The target is adenosylmethionine decarboxylase from Chloroflexota, an enzyme of polyamine synthesis. Its site combines a helical surface, where nonpolar groups lie beside charged ones, with neighbouring polar loops.

Target sequence: MLHVMLDLYGCNAELLADEALLRQVLNEYPTRIGMVKVSPVELRDIKTSNPLDDGFSGFVIIATSHISLHAWPPYGMVNIDIFSCEDFDAQETIIYAQTMFQTDDVEIHAVERALRSPRMSTKLAMQR

Starting minibinder, 77 residues: GFDIAEFRRLRRRLRRLIARAMELYLALDGASPRRRKRLKEQILATFRQVKEVKEKMRALGMPVAYGNVYQNAKYDQ

Predicted starting complex, target first:
């Protein structure tokens, strides 16, 4: 199962505070990676006692896993998790995120996990 | 002192590069596989130029929170 984690830095804080943009990203991301949503997007406006920790947290459930994001407007940072037992194109995920959040500054982590899963992805089954 | 004129010039270039990246991304819709490959390469190249512009802005010594070059109320005129 592929798990891609993107940490975006140096983002425009106005974009990260734009709930409509964040909802659009969660709605569109599944299509951009060839996945199908199975639930509406969930997105929460997070307010704390420290305004520097204000932000948004959200996710969308896809057929075999999820996509989540955490946006931190005061820090110009977005954390994105994409976890799926279906294969997806990591480059497409990166290009979409960089374009929508308007940044060159991306920290990328990609791992193959659940290696002992009795479930096989379509791609791994075809490779055998 | 801080060179505000150079900072504003670099920020305008940054904004133009961002607009170009979005235009290229939108052009992916309905593009042939060969055109999609070229467009993706152009998007990545555009973001390499964004990186270079941000490096020049940081080299000016501007105090920006967390590398955010888009917002600074003191210099947003």
């Amino acid at each position: 199962m592929l798990h891609v984690m993107l940490d975006l830095y140096g983002c425009n804080a106005e974009l990260l505070a734009d709930e409509a943009l964040l909802r659009q990203v969660l709605n569109e991301y599944p299509t951009r990676i060839g996945m199908v949503k199975v639930s509406p997007v969930e997105l929460r406006d997070i307010k704390t006692s420290n305004p520097l920790d204000d932000g948004f947290s959200g996710f969308v459930i896809i057929a075999t896993s999820h996509i989540s994001l955490h946006a931190w407007p005061p820090y110009g940072m977005v954390n994105i998790d994409i976890f799926s037992c279906e294969d997806f194109d990591a480059q497409e995920t990166i290009i979409y995120a960089q374009t929508m959040f308007q940044t060159d500054d991306v920290e990328i982590h990609a791992v193959e996990r659940a290696l002992r899963s009795p479930r096989m992805s379509t791609k791994l089954a075809m490779q055998r | 002192g801080f060179d505000i004129a150079e900072f504003r010039r670099l920020r305008r270039r940054l904004r133009r590069l961002i607009a170009r990246a979005m235009e290229l991304y939108l052009a992916l819709d309905g593009a042939s596989p060969r055109r999609r490959k070229r467009l993706k390469e152009q998007i990545l190249a555009t973001f390499r130029q964004v990186k270079e512009v941000k490096e020049k802005m940081r080299a000016l010594g501007m105090p920006v929170a967390y590398g955010n070059v888009y917002q600074n109320a003191k210099y947003d005129q």

At the start, the binder's first two helices cover target I95 and T99, with salt bridges to target R32, E92 and D104 around them. A binder loop reaches target C11, N12, A13 and Y75. Every structure and outcome here is computed; none is measured. Each round makes replacements in the best design so far.

## Round 1

How would you classify V to A at position 50, Y to P at 70 and K to D at 74: affinity-enhancing, affinity-reducing or affinity-neutral?

Result: Strongly affinity-reducing, as predicted. Beforehand, binder V50 in helix 2 rests against target D104. In the binder's loop, Y70 touches target C11 and N12 and hydrogen-bonds to the backbone of target Q102, while binder K74 has no steady partner. Proline lacks tyrosine's ring and hydroxyl, which may matter, but the variant cannot be placed reliably.

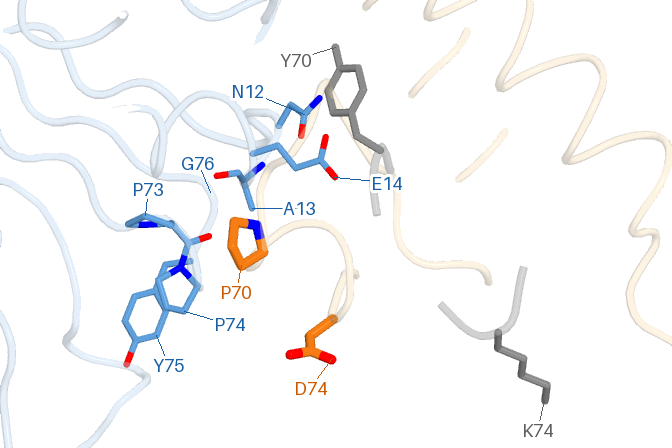
Y to P at position 70 and K to D at 74, overlaid on the earlier pose near target N12 and Y75, with old side chains gray, new ones orange and target residues blue. These views use one predicted model apiece and draw its polar contacts as dashes; the discussion ignores those that don't recur across predictions.

## Round 2

Is binding diminished by M to Q at position 22, K to H at 40 and Q to L at 71?

Result: Yes, predicted binding is greatly diminished. Binder M22 in helix 1 originally meets target T99, and binder Q71 meets target A13. Binder K40 in helix 2 lies against target I95 and forms a salt bridge with target E92. Histidine, shorter and mostly uncharged, probably cannot do both jobs, though no dependable pose emerges to show this.

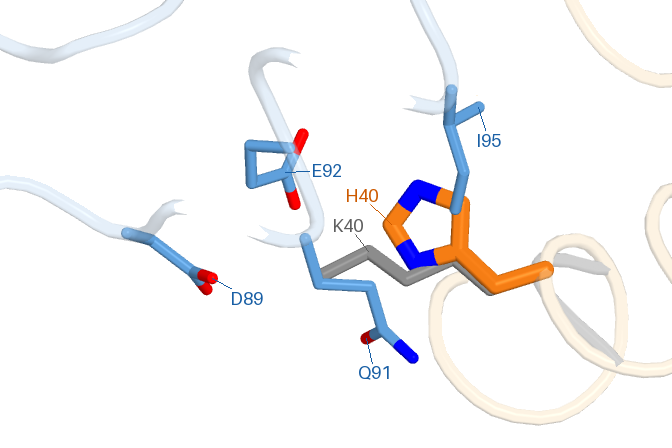
K to H at position 40, overlaid on the earlier pose near target E92 and I95.

## Round 3

Are K to N at position 40 and Q to V at 71 an upgrade for binding?

Result: No, they are a large predicted downgrade. Again the variant has no reliable placement. Short, neutral asparagine cannot reproduce the salt bridge to target E92. That suggests binder K40 matters, but both rounds that replace it also change binder Q71.

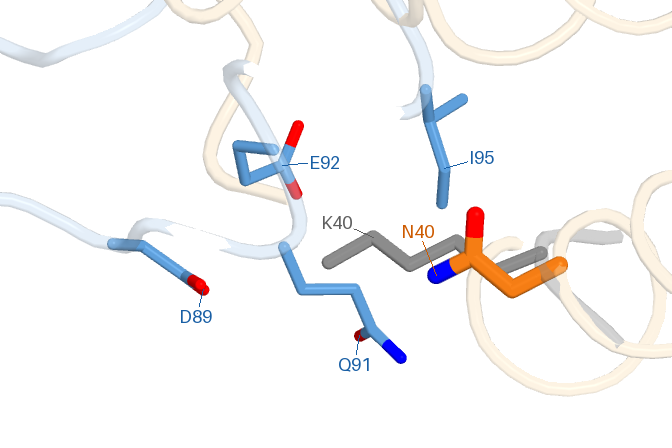
K to N at position 40, overlaid on the earlier pose near target D89, E92 and I95.

## Round 4

Do R to Y at position 36 and N to L at 68 enhance affinity, reduce it or leave it alone?

Result: They sharply reduce predicted affinity. Binder R36 in helix 2 supplies another salt bridge to target E92, while binder N68 only grazes the target loop from G10 to A13. Losing the positive charge is a plausible cause, although the new contacts are uncertain.

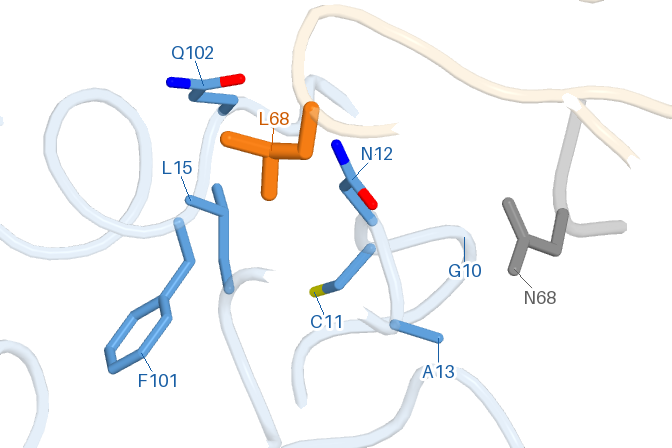
N to L at position 68, overlaid on the earlier pose near target G10, C11, N12 and A13.

## Round 5

Do I to V at position 18 and D to E at 29 diminish binding?

Result: No, predicted binding is about the same. In binder helix 1, valine touches target Q102 as isoleucine does. Binder D29, in a loop, pairs with target R32, whereas its replacement finds no steady partner, so this salt bridge appears dispensable. The starting design stays.

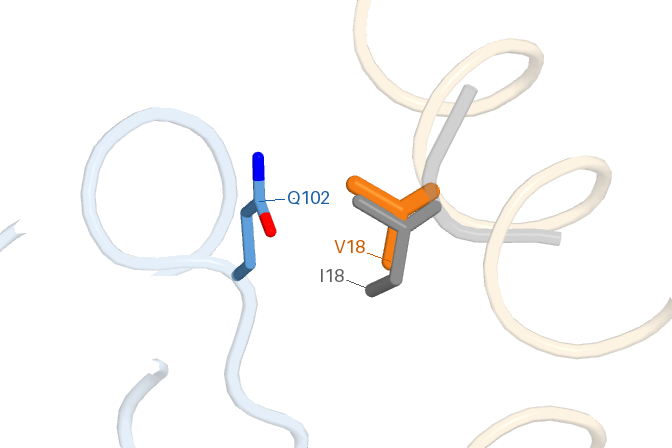
I to V at position 18, beside target Q102.

## Round 6

Are I to W at position 18 and R to A at 34 an upgrade on the best design so far?

Result: Yes, a large predicted upgrade, and both are carried forward. Binder W18 keeps the contact with target Q102 and also reaches T103, plausibly because its broad ring covers more of that loop. Binder position 34, in helix 2, has no steady contact before or after.

The pose also shifts: binder F47 trades target T99 and T103 for I95, and binder Y25 leaves target T99. Tryptophan is the likelier contributor, but this round does not isolate it.

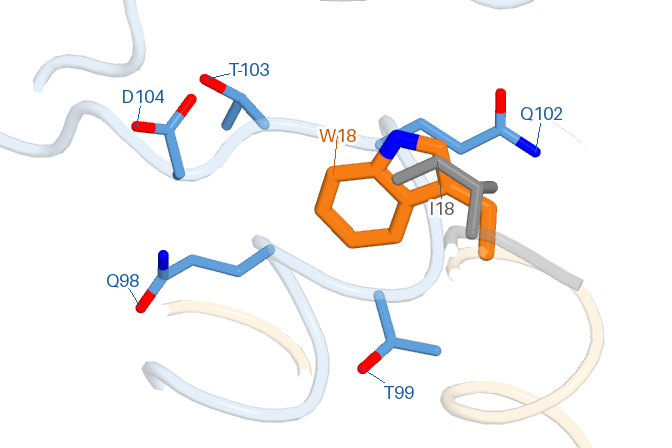
I to W at position 18, near target T99, Q102 and T103.

## Round 7

Are W to Y at position 18, R to W at 36 and F to Y at 47 affinity-enhancing, affinity-reducing or neutral?

Result: Strongly affinity-reducing in the prediction. No trustworthy pose is found. The replacements shrink the ring facing target Q102 and T103, remove a charge paired with target E92, and add a hydroxyl to the ring against target I95 and Q98. Any of these could contribute.

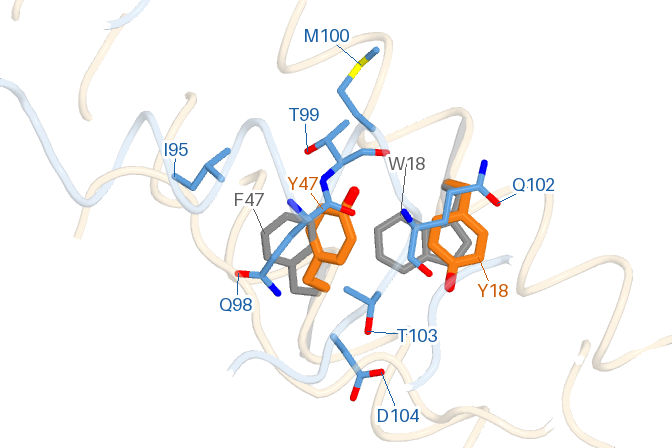
W to Y at position 18 and F to Y at 47, overlaid on the earlier pose near target I95, Q98 and Q102.

## Round 8

Is binding diminished by P to V at position 63, V to D at 64 and A to P at 65?

Result: No, predicted binding is enhanced, and all three are kept. None of these binder loop positions steadily touches the target, before or after. Nearby, however, binder Y66 settles against target Y75, and binder N68 gains a hydrogen bond to that residue's backbone. Moving the proline may reshape the loop so that its neighbours fit better.

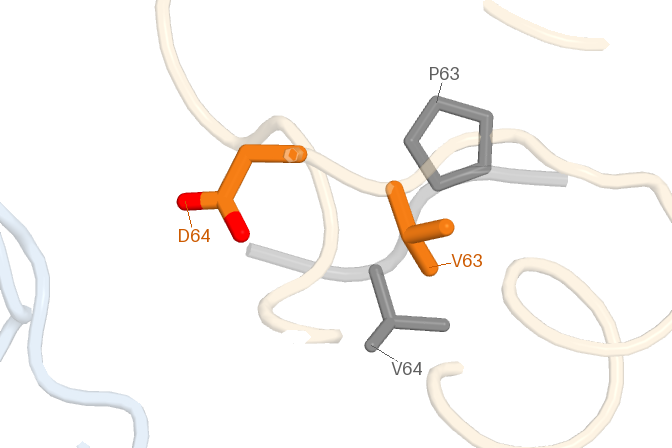
P to V at position 63 and V to D at 64, with no target residue close enough to draw.

## Round 9

Do A to E at position 21, R to K at 36 and N to E at 68 make an upgrade?

Result: No, a large computed downgrade. In helix 1, binder E21 hydrogen-bonds to target T99, which alanine only brushes. But binder K36 loses the salt bridge to target E92, binder E68 loses the backbone bond to target Y75, and binder L44 and F47 leave target I95. Positive charge alone may be insufficient at position 36 without arginine's reach.

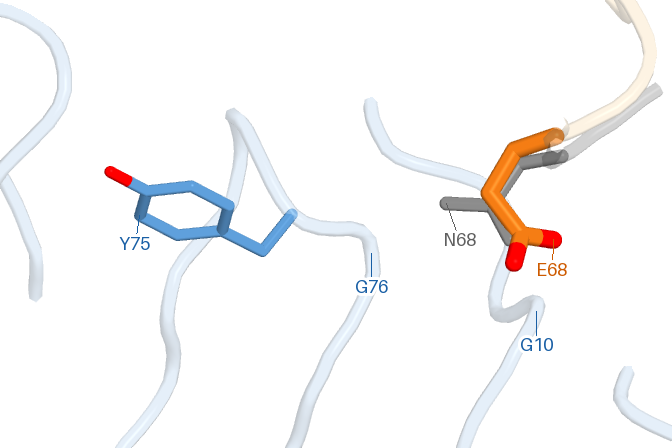
N to E at position 68, near target G10, Y75 and G76.

## Round 10

Which way do F to N at position 47 and K to H at 54 move affinity: up, down or neither?

Result: Predicted affinity goes far down. In helix 2, binder F47 covers target I95 and Q98, whereas asparagine only skims Q98 and D104. Binder H54 hydrogen-bonds to target D104 but lacks lysine's salt bridge there and its bond to the target G10 backbone. Binder L44 also leaves target I95. Both nonpolar packing and charge pairing probably suffer.

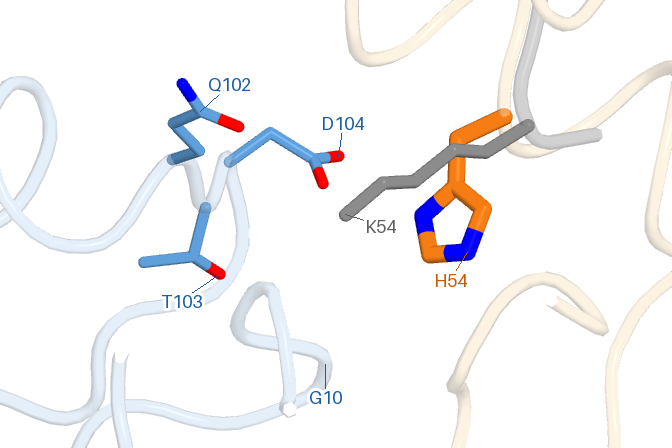
K to H at position 54, near target G10 and D104.

## Round 11

Do K to L at position 51 and N to Y at 72 diminish binding?

Result: Yes, modelled binding is diminished. Binder L51 in helix 2 still rests against target D104, but no longer offers a positive charge near that acid. Binder Y72 loses the loop contact that asparagine makes with target E14. Either change could explain the decline.

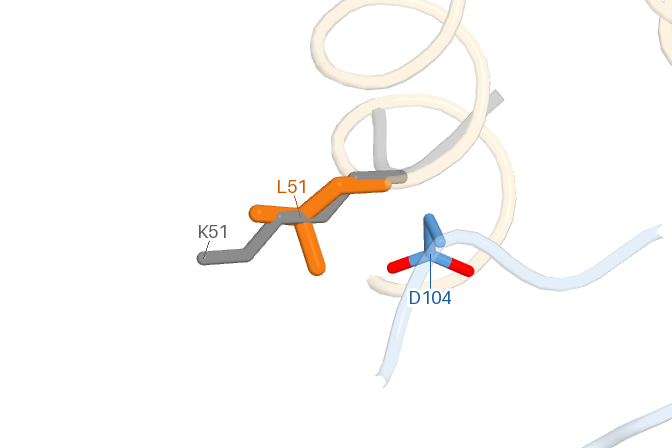
K to L at position 51, beside target D104.

## Round 12

Are I to E at position 43, V to K at 50 and N to D at 68 an upgrade?

Result: No, a steep predicted downgrade. The variant cannot be positioned with confidence. Binder I43 in helix 2 normally meets nonpolar target I95, where burying a charge is probably costly. Lysine may crowd valine's place beside target D104, and an aspartate side chain cannot donate a hydrogen bond to the target Y75 backbone.

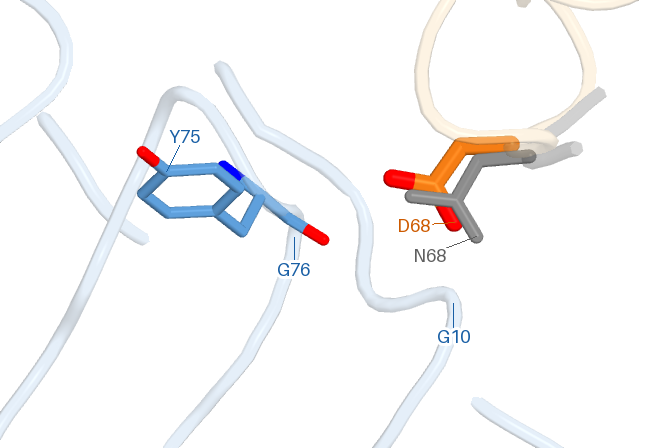
N to D at position 68, overlaid on the earlier pose near target G10, Y75 and G76.

## Round 13

How would you classify V to A at position 50, V to P at 63 and A to E at 73: enhancing, reducing or neutral?

Result: Affinity-neutral by prediction, so none is kept. Binder A50 loses valine's contact with target D104, while binder loop positions 63 and 73 remain without steady partners. Binder Y66 moves from target Y75 to C11 and N12, and binder N68 loses its backbone bond. The loop seems to have comparable alternative arrangements, and binder V50 looks nonessential here.

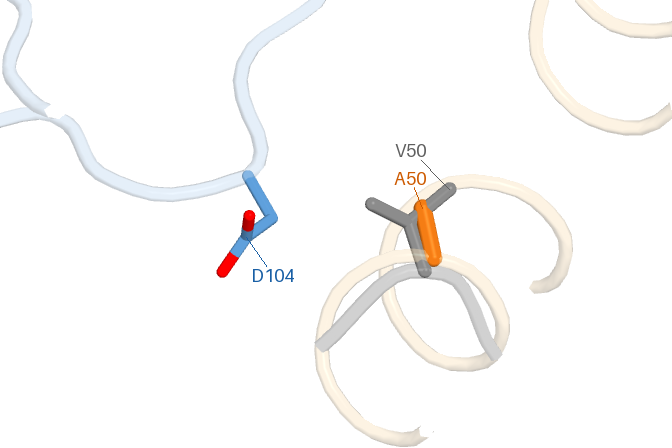
V to A at position 50, beside target D104.

## Round 14

Is binding diminished by A to S at position 21, Y to V at 25 and K to Q at 54?

Result: Yes, predicted binding falls greatly. Binder Y25 in helix 1 hydrogen-bonds to target R32 and lies across R32, I95 and Y96; valine reaches only target T99. Binder Q54 loses lysine's bonds to target G10 and D104, and binder V50 also leaves D104. New hydrogen bonds, from binder S21 to target T99 and binder Q71 to the target Q102 backbone, apparently cannot compensate.

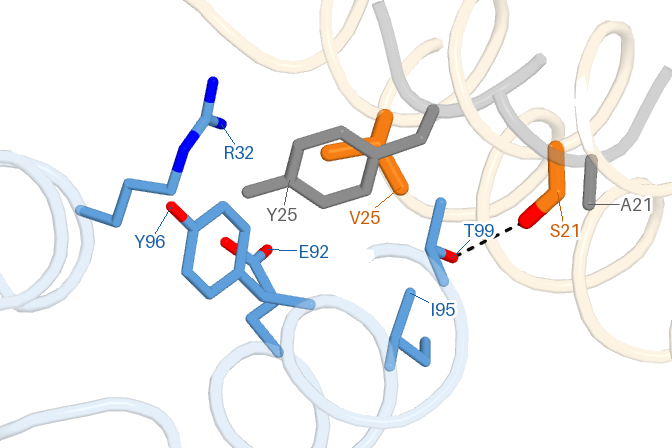
Y to V at position 25 and A to S at 21, near target R32, I95, Y96 and T99.

## Round 15

Are W to I at position 18 and M to K at 22 an upgrade?

Result: No, a predicted downgrade. Binder I18 touches target Q102 but not T103, and binder K22 meets target Q102 instead of methionine's partner, T99. Binder F47 slides from target I95 back to T99, T103 and D104. This reverses its shift in round 6, suggesting that tryptophan helps set the pose.

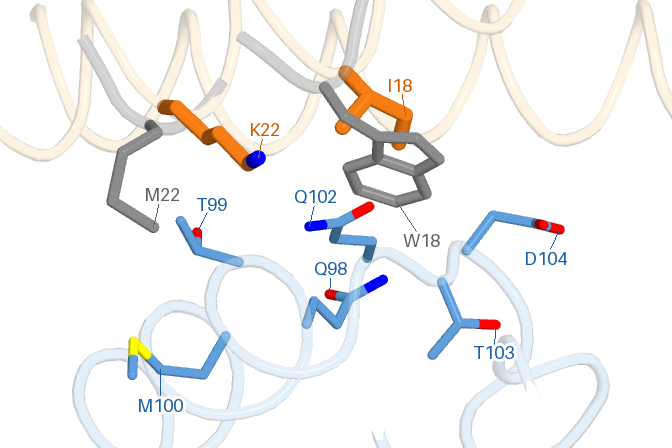
W to I at position 18 and M to K at 22, near target T99, Q102 and T103.

## Round 16

Do L to E at position 26, Q to Y at 71 and N to D at 72 enhance affinity, reduce it or neither?

Result: Neither, in the prediction, and they are not kept. Binder position 26 in helix 1 has no steady contact either way. Binder Y71 swaps a backbone bond with target G10 for one with Q102 and touches target N12. Binder D72 stays against target E14, now bringing like charges together, and binder L44 leaves target I95. Gains and losses may cancel.

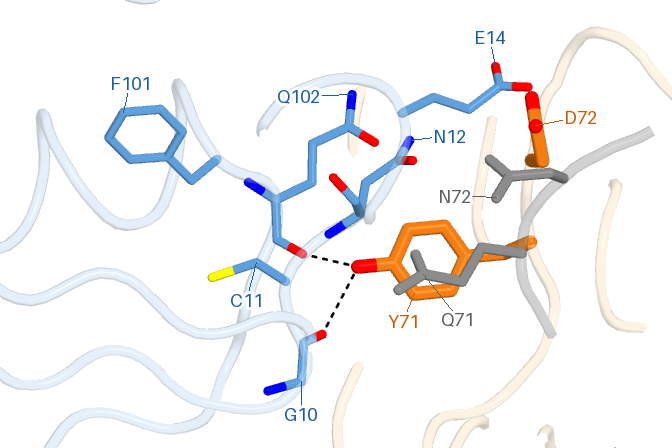
Q to Y at position 71 and N to D at 72, near target G10, N12, E14 and Q102.

## Round 17

Do A to E at position 34, Y to P at 70 and N to D at 72 diminish binding?

Result: No, computed binding is about the same, and the best design so far stays. Binder positions 34 and 70 lack steady contacts before and after. Binder D72 leaves target E14, but binder Q71 takes up that contact. Unlike in round 1, proline replaces a tyrosine that is already disengaged, which may explain why it is tolerated.

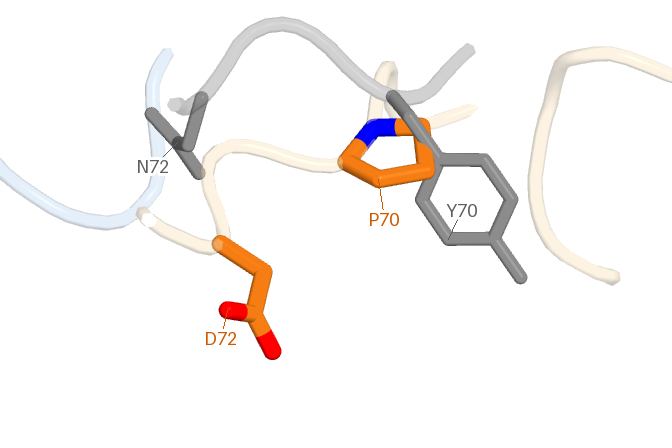
N to D at position 72 and Y to P at 70, with the old binder overlaid on the new pose and no target residue close enough to draw.

## Round 18

Are W to T at position 18 and Y to W at 25 an upgrade?

Result: No, a modelled downgrade. Binder T18 keeps target Q102 but loses T103. Binder W25 still covers target R32, I95 and Y96, without tyrosine's hydrogen bond to R32. Binder F47 slips off target I95 as in round 15, again consistent with a smaller residue at position 18 altering the pose.

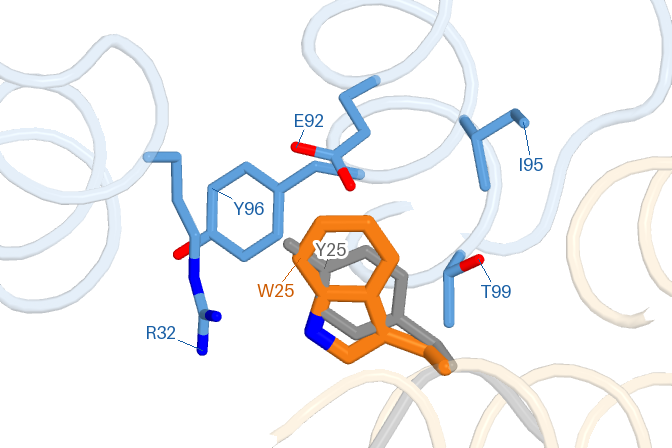
Y to W at position 25, near target R32, I95 and Y96.

## What this target wants

The best design overall comes from round 8, with a confidently modelled interface and far better predicted binding than the start. It carries I to W at position 18, R to A at 34, P to V at 63, V to D at 64 and A to P at 65.

Final sequence: GFDIAEFRRLRRRLRRLWARAMELYLALDGASPARRKRLKEQILATFRQVKEVKEKMRALGMVDPYGNVYQNAKYDQ

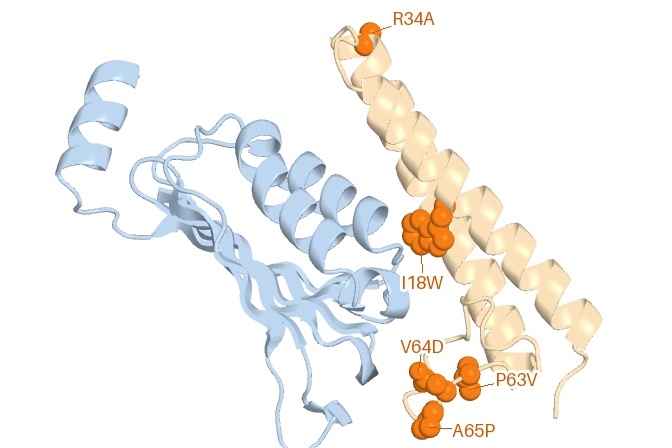
The whole final complex, with the target pale blue, the binder pale orange and side chains that differ from the start as orange spheres.

The predictions favor an aromatic and nonpolar centre: binder W18 against target Q102 and T103, binder M22 on target T99, and binder I43, L44 and F47 around target I95. Binder Y25 adds both a ring for packing and a hydrogen bond to target R32.

Around that centre, they favor long, positive side chains facing the target's acids. Binder R36 pairs with target E92, binder K40 with target D89 and E92, and binder K54 with target D104, which binder K51 also touches. The binder loop is more adaptable, with Y66 and N68 meeting target Y75, and binder Q71 and N72 meeting target G10 and E14, in one of several comparable arrangements.

Because the replacements come in groups, individual roles remain inferences. On that basis, the predictions disfavor shrinking the central aromatics, putting polar groups in place of the nonpolar ones against target I95, and shortening or neutralising those positive side chains, even when a new hydrogen bond appears elsewhere.